# Substitutions in a nanobody against ADP-ribosyl cyclase/cyclic ADP-ribose hydrolase

The target is ADP-ribosyl cyclase/cyclic ADP-ribose hydrolase from Myrtoideae.

Target sequence: MDSGKSSEAGSSGAGGASSATDYEVFLSFRGLDTRQGFTDFLYHDMLDANIRVFLDKEELHVGKEIAGELPKAIEKSRIYVPIFSKGYASSVWCLRELAHMVECWKSKPSEKEIMPIFYDVGSDDVKLKSPLYVGALGEHEKKYGRERREKWEDALQSVSRIRGWELKSQGYVCFH

Starting nanobody, numbered sequentially along its chain: EVQLVESGGGLVQAGGSLRLSCVASGITRSSYWLAWYRQPPGNERDWVATIALIFPSYADSVKGRFTVSRDNAKNTLYLQMNSLEPEDTATYYCWDENRQIWGQGTLVTVSS

Structure prediction before any mutation:
């Protein structure tokens, strides 16, 4: 008469990979500068430490942003690691990521932490006290307007004073 | 309630090696600023090494001989100590800077 369906639905096992998994670390970097060297080594060091890390594939940025994957990855990560390289500010995608990370950090400062890496650059470069990033921001202003440029400048300056790591291509690390 | 428990201390001859562990229990959220300190007999607690995420830093007296590392799946902080000297004799403590808590300590004795 009644063929009642069992309600033995456990939530164990298979679902732990995607829906319950948050990244701990979000890496923000200019792939042309660091992907095949420093960033790749850093990523594998994090994997060896069993740290859940998001490594963005730059060639898919537009698709990831449209699908909401990139903003969600930033919002769900607890540690933000911007890897400031000589060309970092030339990437609008890096600047967008940085601004969003700073917004999340300022809105939940007890839950989020920014750990900047200064790779062959100094905090004064990121603070815009030298010409290194200034030219790229000027070019971006021409295309995206002053309001966008100012937002990106504010993000750079906010992060430039945070204690982090200074690294030179000769391979030493200096705790700032 | 979070607790830090160090282990791996013991007696070792000069030139030898030890690996210390610090296991965190009762945590719901990993700390990323972790450190090792040591207290020689009759002295104050001295900084040895810090790991911020995976970025290590060291006191000058241990650079090149000690390596700090972490394993988040095990909630464990490590200190690999090589080329041990009698001056390394101390009680070693782990420190969770985010939570501001100490472990109980593990004794390392280096004989000549």

All structures and effects on binding described here come from computed models of the complex, not from measurements.

## Candidate 1: E97R/N98Q

What happens when E97R/N98Q reverses a charge and lengthens an amide in the binder's CDR3?

Result: The pair is predicted to diminish binding. Binder E97 only grazes target R163, whereas R97 forms a salt bridge with target E113. Position 98 trades a faint contact with E113 for faint ones with target R78 and I79. Meanwhile, binder W33 loses its hydrogen bond to E113 and its packing against R163, and binder Y32 loses its hydrogen bond to target E24. These losses may outweigh the new bridge.

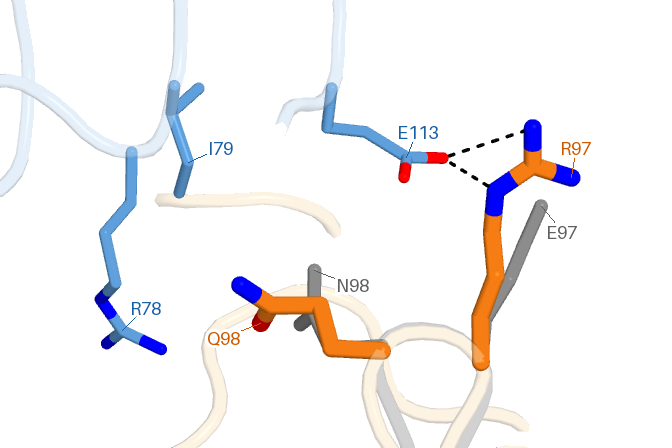
E97R/N98Q near target R78, I79 and E113, with the old binder laid onto the new pose, old side chains gray, new ones orange and target residues blue. Only one of the repeated predictions is pictured each time, with dashes for its possible hydrogen bonds; the text goes by what most predictions agree on, which may be fewer bonds.

## Candidate 2: A52N/P56Y

How does CDR2 respond to the larger side chains of A52N/P56Y?

Result: Predicted binding diminishes. Binder A52 rests against target W165, while N52 meets target M115 in a shifted pose. Neither residue at position 56 makes a lasting contact. Binder I54 gains target D45, but binder W33 loses target R163 and F175, which may be the greater cost.

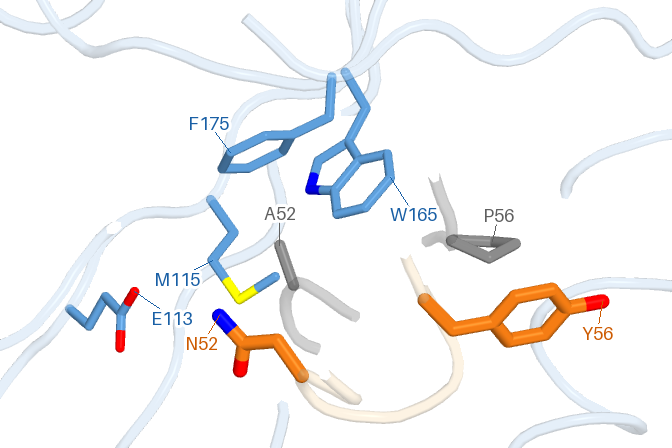
A52N/P56Y with target E113, M115, W165 and F175.

## Candidate 3: I54L/S57E

What comes of I54L/S57E, which reshapes one CDR2 side chain and makes another acidic?

Result: These substitutions are expected to diminish binding. Binder I54 lies against target L42 and M46; leucine keeps M46 but exchanges L42 for D45 and I51. Binder position 57 stays peripheral, brushing target W165 instead of F175. Either the lost L42 contact or the added charge could be responsible.

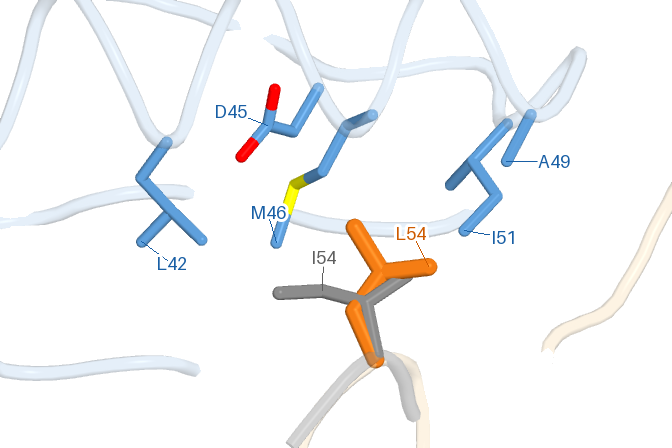
I54L with target L42, D45, M46, A49 and I51.

## Candidate 4: R29G/I54S

What if R29G/I54S trims side chains in both CDR1 and CDR2?

Result: Binding is predicted to diminish sharply. The binder gives up R29, which hydrogen-bonds to the backbone of target E111, and I54, which covers target L42 and M46. Small, polar serine probably suits that greasy helix surface poorly, but the complex cannot be modelled reliably and the two effects cannot be separated.

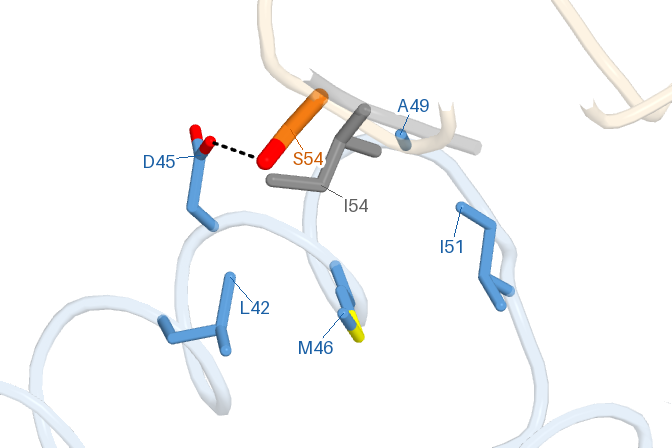
I54S with target L42, D45, M46, A49 and I51.

## Candidate 5: L53W/P56L

How does extra hydrophobic bulk from L53W/P56L affect CDR2?

Result: The combination is predicted to diminish binding. Binder L53 nestles among target V25, M46, I51 and M115. W53 adds I79 and V81, and binder L56 makes a backbone hydrogen bond with target Y172. The pose shifts, however, and despite further new packing, binder Y32 loses target E24 and binder W33 loses its hydrogen bond to target E113. Accommodating the bulk may pull CDR1 out of position.

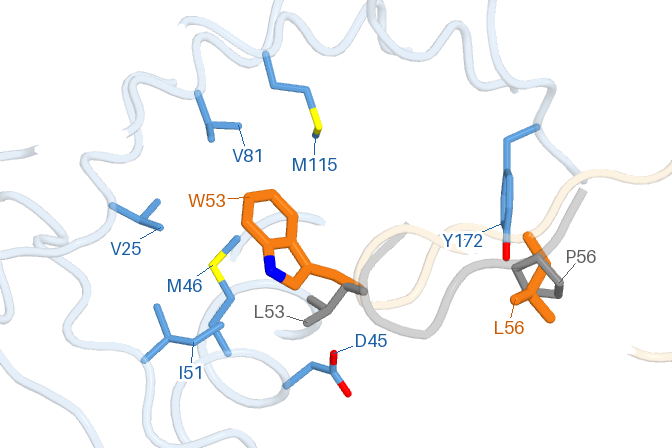
L53W/P56L near target V25, M46, I51, V81, M115 and Y172, with the old binder laid onto the new pose.

## Candidate 6: R29W

What does R29W do by replacing a positive charge in CDR1 with an aromatic group?

Result: It diminishes predicted binding. Binder R29 sits near the like-charged target R78 but also hydrogen-bonds to the target E111 backbone. Tryptophan finds no stable partner, and binder L53 loses target V25. Removing the repulsion is apparently not enough.

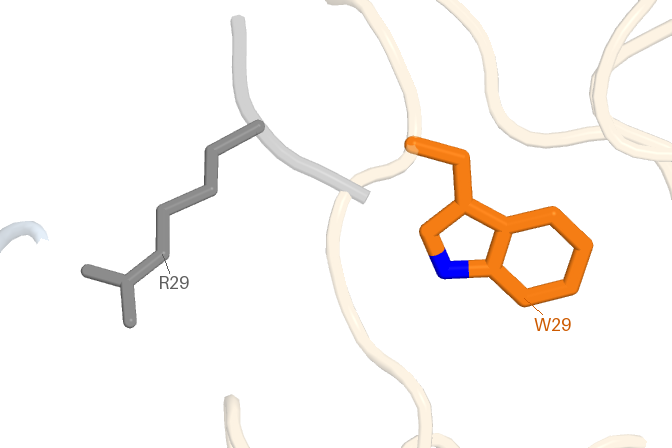
R29W, with the old binder laid onto the new pose and no target residue near enough to draw.

## Candidate 7: W33Y

Does the smaller aromatic ring of W33Y matter in CDR1?

Result: Predicted binding is essentially unchanged, so the starting design remains the current lead. Tyrosine preserves the hydrogen bond to target E113 and the packing with E113 and M115, but drops R163 and F175. As the pose shifts, target E24 bonds to binder N72 instead of Y32, and binder L53 gains target I79. Gains and losses seem to balance.

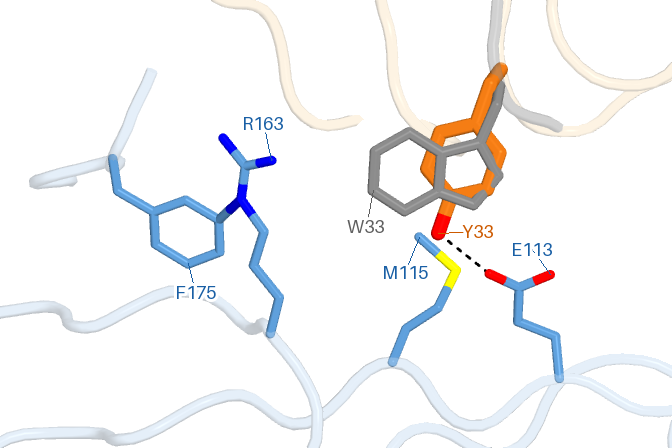
W33Y with target E113, M115, R163 and F175.

## Candidate 8: Y32P

What follows when Y32P puts a rigid proline into CDR1?

Result: The substitution is predicted to boost binding, and this candidate becomes the current lead. Tyrosine's hydrogen bonds to target E24 and R78 disappear, while proline keeps target I79 and adds M115. Binder L53 also reaches I79, and binder N72 and N98 gain hydrogen bonds to target E24 and E113, respectively. A compact nonpolar ring plausibly fits these hydrophobic strand residues and lets the surrounding loops settle.

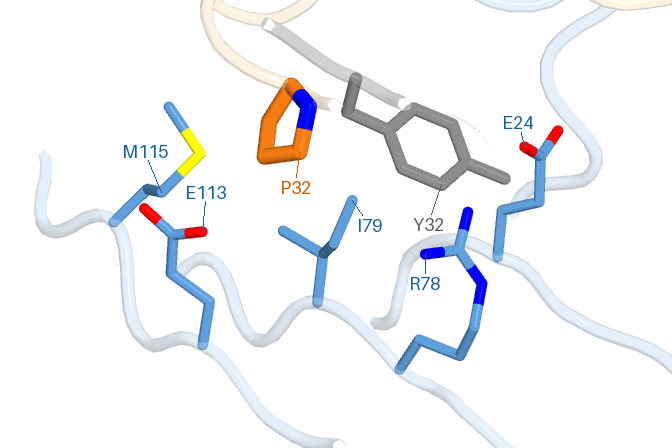
Y32P with target E24, R78, I79, E113 and M115.

## Candidate 9: R29F/P32Y

How does R29F/P32Y fare, restoring the tyrosine alongside a new phenylalanine?

Result: Compared with the current lead, modelled binding diminishes greatly. Binder R29 lies against target R78 in the lead, whereas F29 merely skims target E24. Binder Y32 holds target I79 but not M115. The pose moves, breaking binder S30's backbone hydrogen bond with R78 and binder L53's contact with I79. Losing proline likely explains part of the decline.

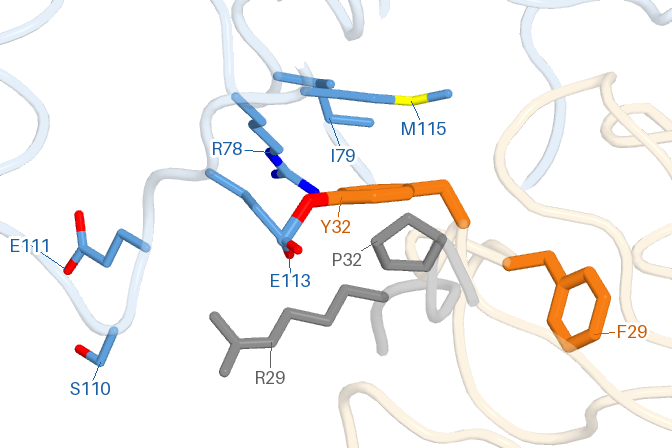
R29F/P32Y with target R78, I79, E111, E113 and M115.

## Candidate 10: F55D

What is the effect of F55D, which places an acid in CDR2?

Result: It is predicted to diminish binding severely. Binder F55 contacts target L42, I117 and W165, and with aspartate no dependable pose emerges. Burying a charge against this hydrophobic patch is probably costly.

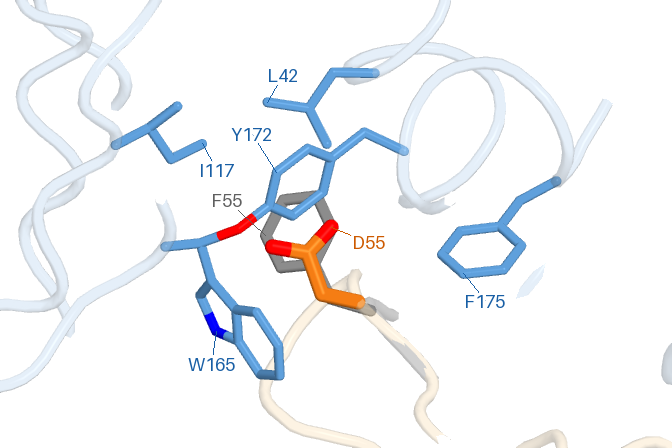
F55D laid onto the earlier design's pose, with target L42, I117, W165, Y172 and F175.

## Candidate 11: L53W

What does L53W do alone, now that binder P32 is present?

Result: Expected binding diminishes steeply. Binder L53 fits among target V25, M46, I79 and M115, but the tryptophan variant cannot be placed with confidence. Together with candidate 5, this suggests that the pocket cannot take so large a ring without disturbing the interface.

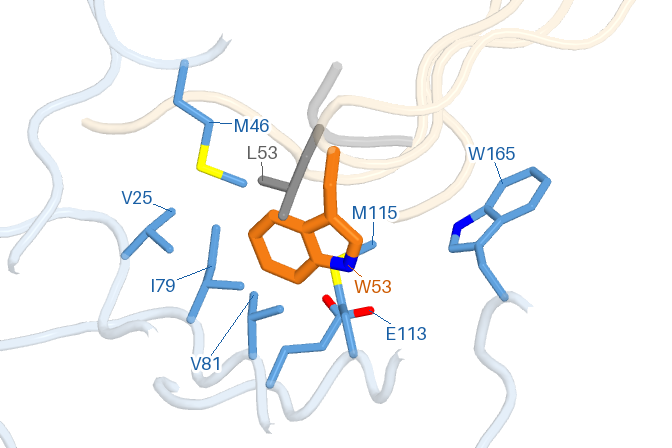
L53W laid onto the earlier design's pose, with target V25, M46, I79, V81 and M115.

## Candidate 12: W33P

How does a second consecutive proline, from W33P, affect CDR1?

Result: This change is predicted to diminish binding greatly. Binder W33 hydrogen-bonds to target E113 and leans on M115, R163 and W165. The variant has no trustworthy pose, perhaps because proline lacks the broad ring and hydrogen-bond donor that tryptophan and tyrosine share.

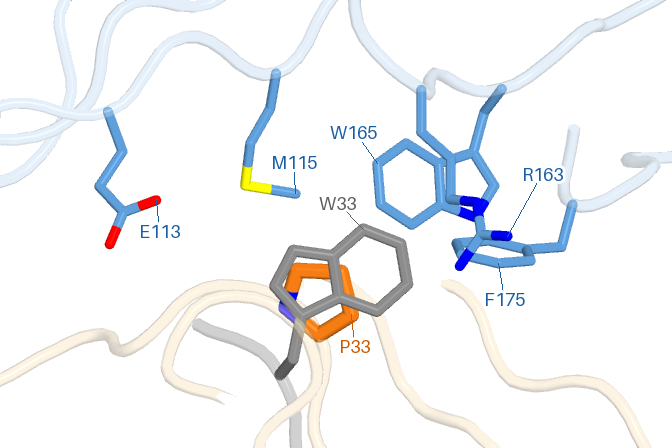
W33P with target E113, M115, R163, W165 and F175.

## Candidate 13: R29Y/F55L

What happens when R29Y/F55L adds an aromatic ring to CDR1 and removes one from CDR2?

Result: Together they boost predicted binding, and both join Y32P in the current lead. Binder Y29 keeps the packing against target R78 without arginine's like charge, although binder S30 loses its backbone hydrogen bond there. Binder L55 retains target W165 and exchanges L42 and I117 for Y172. Relieving repulsion while holding R78, which W29 and F29 do not hold, may help, but neither substitution is tested alone.

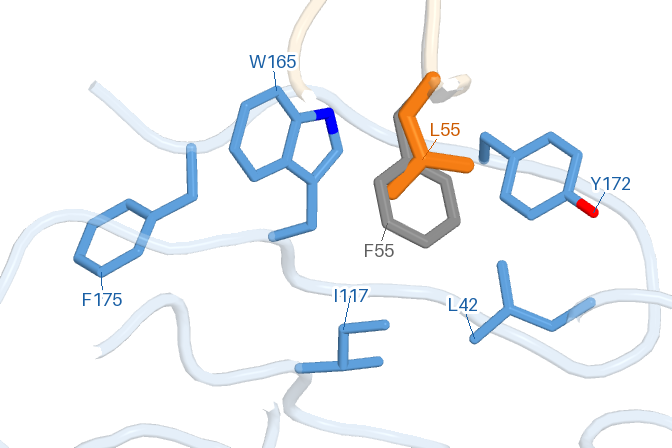
F55L with target L42, I117, W165, Y172 and F175.

## Candidate 14: S30A/S57N

What comes of replacing two loop serines through S30A/S57N?

Result: Computed binding holds about level, and the current lead keeps both serines. Binder position 30 only brushes target E24 with either residue. Binder N57 reaches target F175 where serine has no consistent partner, yet this brings no evident benefit.

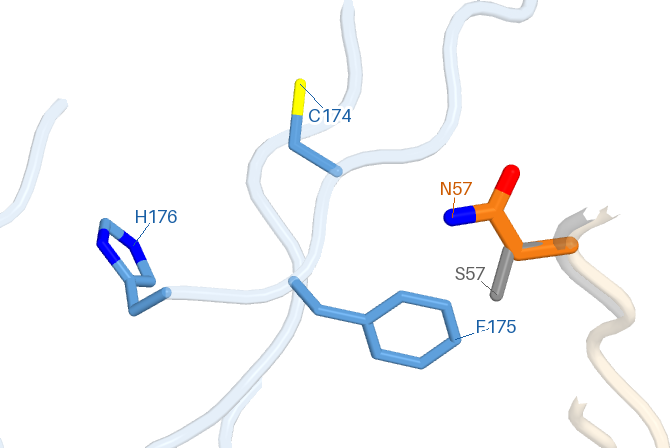
S57N with target C174, F175 and H176.

## Candidate 15: L53M/E97P

How does L53M/E97P fare, with a flexible methionine in CDR2 and a proline in CDR3?

Result: The pair is predicted to diminish binding drastically. In the current lead, binder L53 fills the pocket of target V25, M46, I79 and M115, and binder E97 forms a salt bridge with target R163. Proline cannot make that bridge and methionine may fit less well, but without a reliable pose the cause stays unresolved.

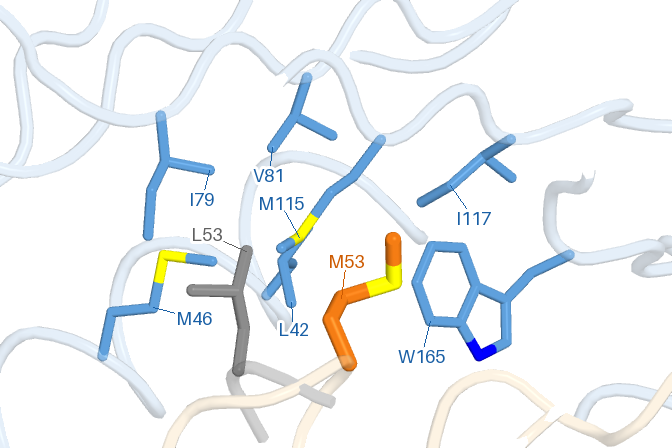
L53M with target L42, M46, I79, V81 and M115.

## The final design and what the predictions favor

The best design is candidate 13, carrying R29Y/Y32P/F55L. Its interface is modelled with confidence, and the substitutions together are predicted to boost binding greatly over the start.

Final sequence: EVQLVESGGGLVQAGGSLRLSCVASGITYSSPWLAWYRQPPGNERDWVATIALILPSYADSVKGRFTVSRDNAKNTLYLQMNSLEPEDTATYYCWDENRQIWGQGTLVTVSS

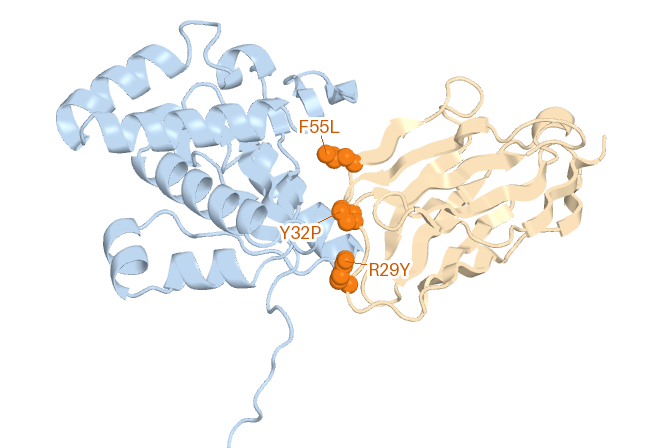
The whole final complex, with the target pale blue, the binder pale orange and side chains that differ from the start as orange spheres.

The predictions favor a hydrophobic CDR2 with moderately sized side chains: leucine at 53 for target V25, M46, I79 and M115, isoleucine at 54 for the helix bearing L42 and M46, and alanine at 52 and a nonpolar residue at 55 for target W165.

In CDR1, they favor proline at 32 against target I79 and M115, and an aromatic hydrogen-bond donor at 33 for target E113. Tyrosine at 29, against target R78, is supported only together with binder L55.

Polar contacts surround this core: binder D71, N72 and N98 hydrogen-bond to target N50, E24 and E113, respectively, and binder E97 pairs with target R163.

The predictions argue against tryptophan at binder position 29 or 53, proline at 33 and aspartate at 55. Serine at 54 and replacements for E97 also look unfavorable, though they appear only in paired substitutions. Extra contacts are not favored in themselves, particularly when they cost binder W33 its partners.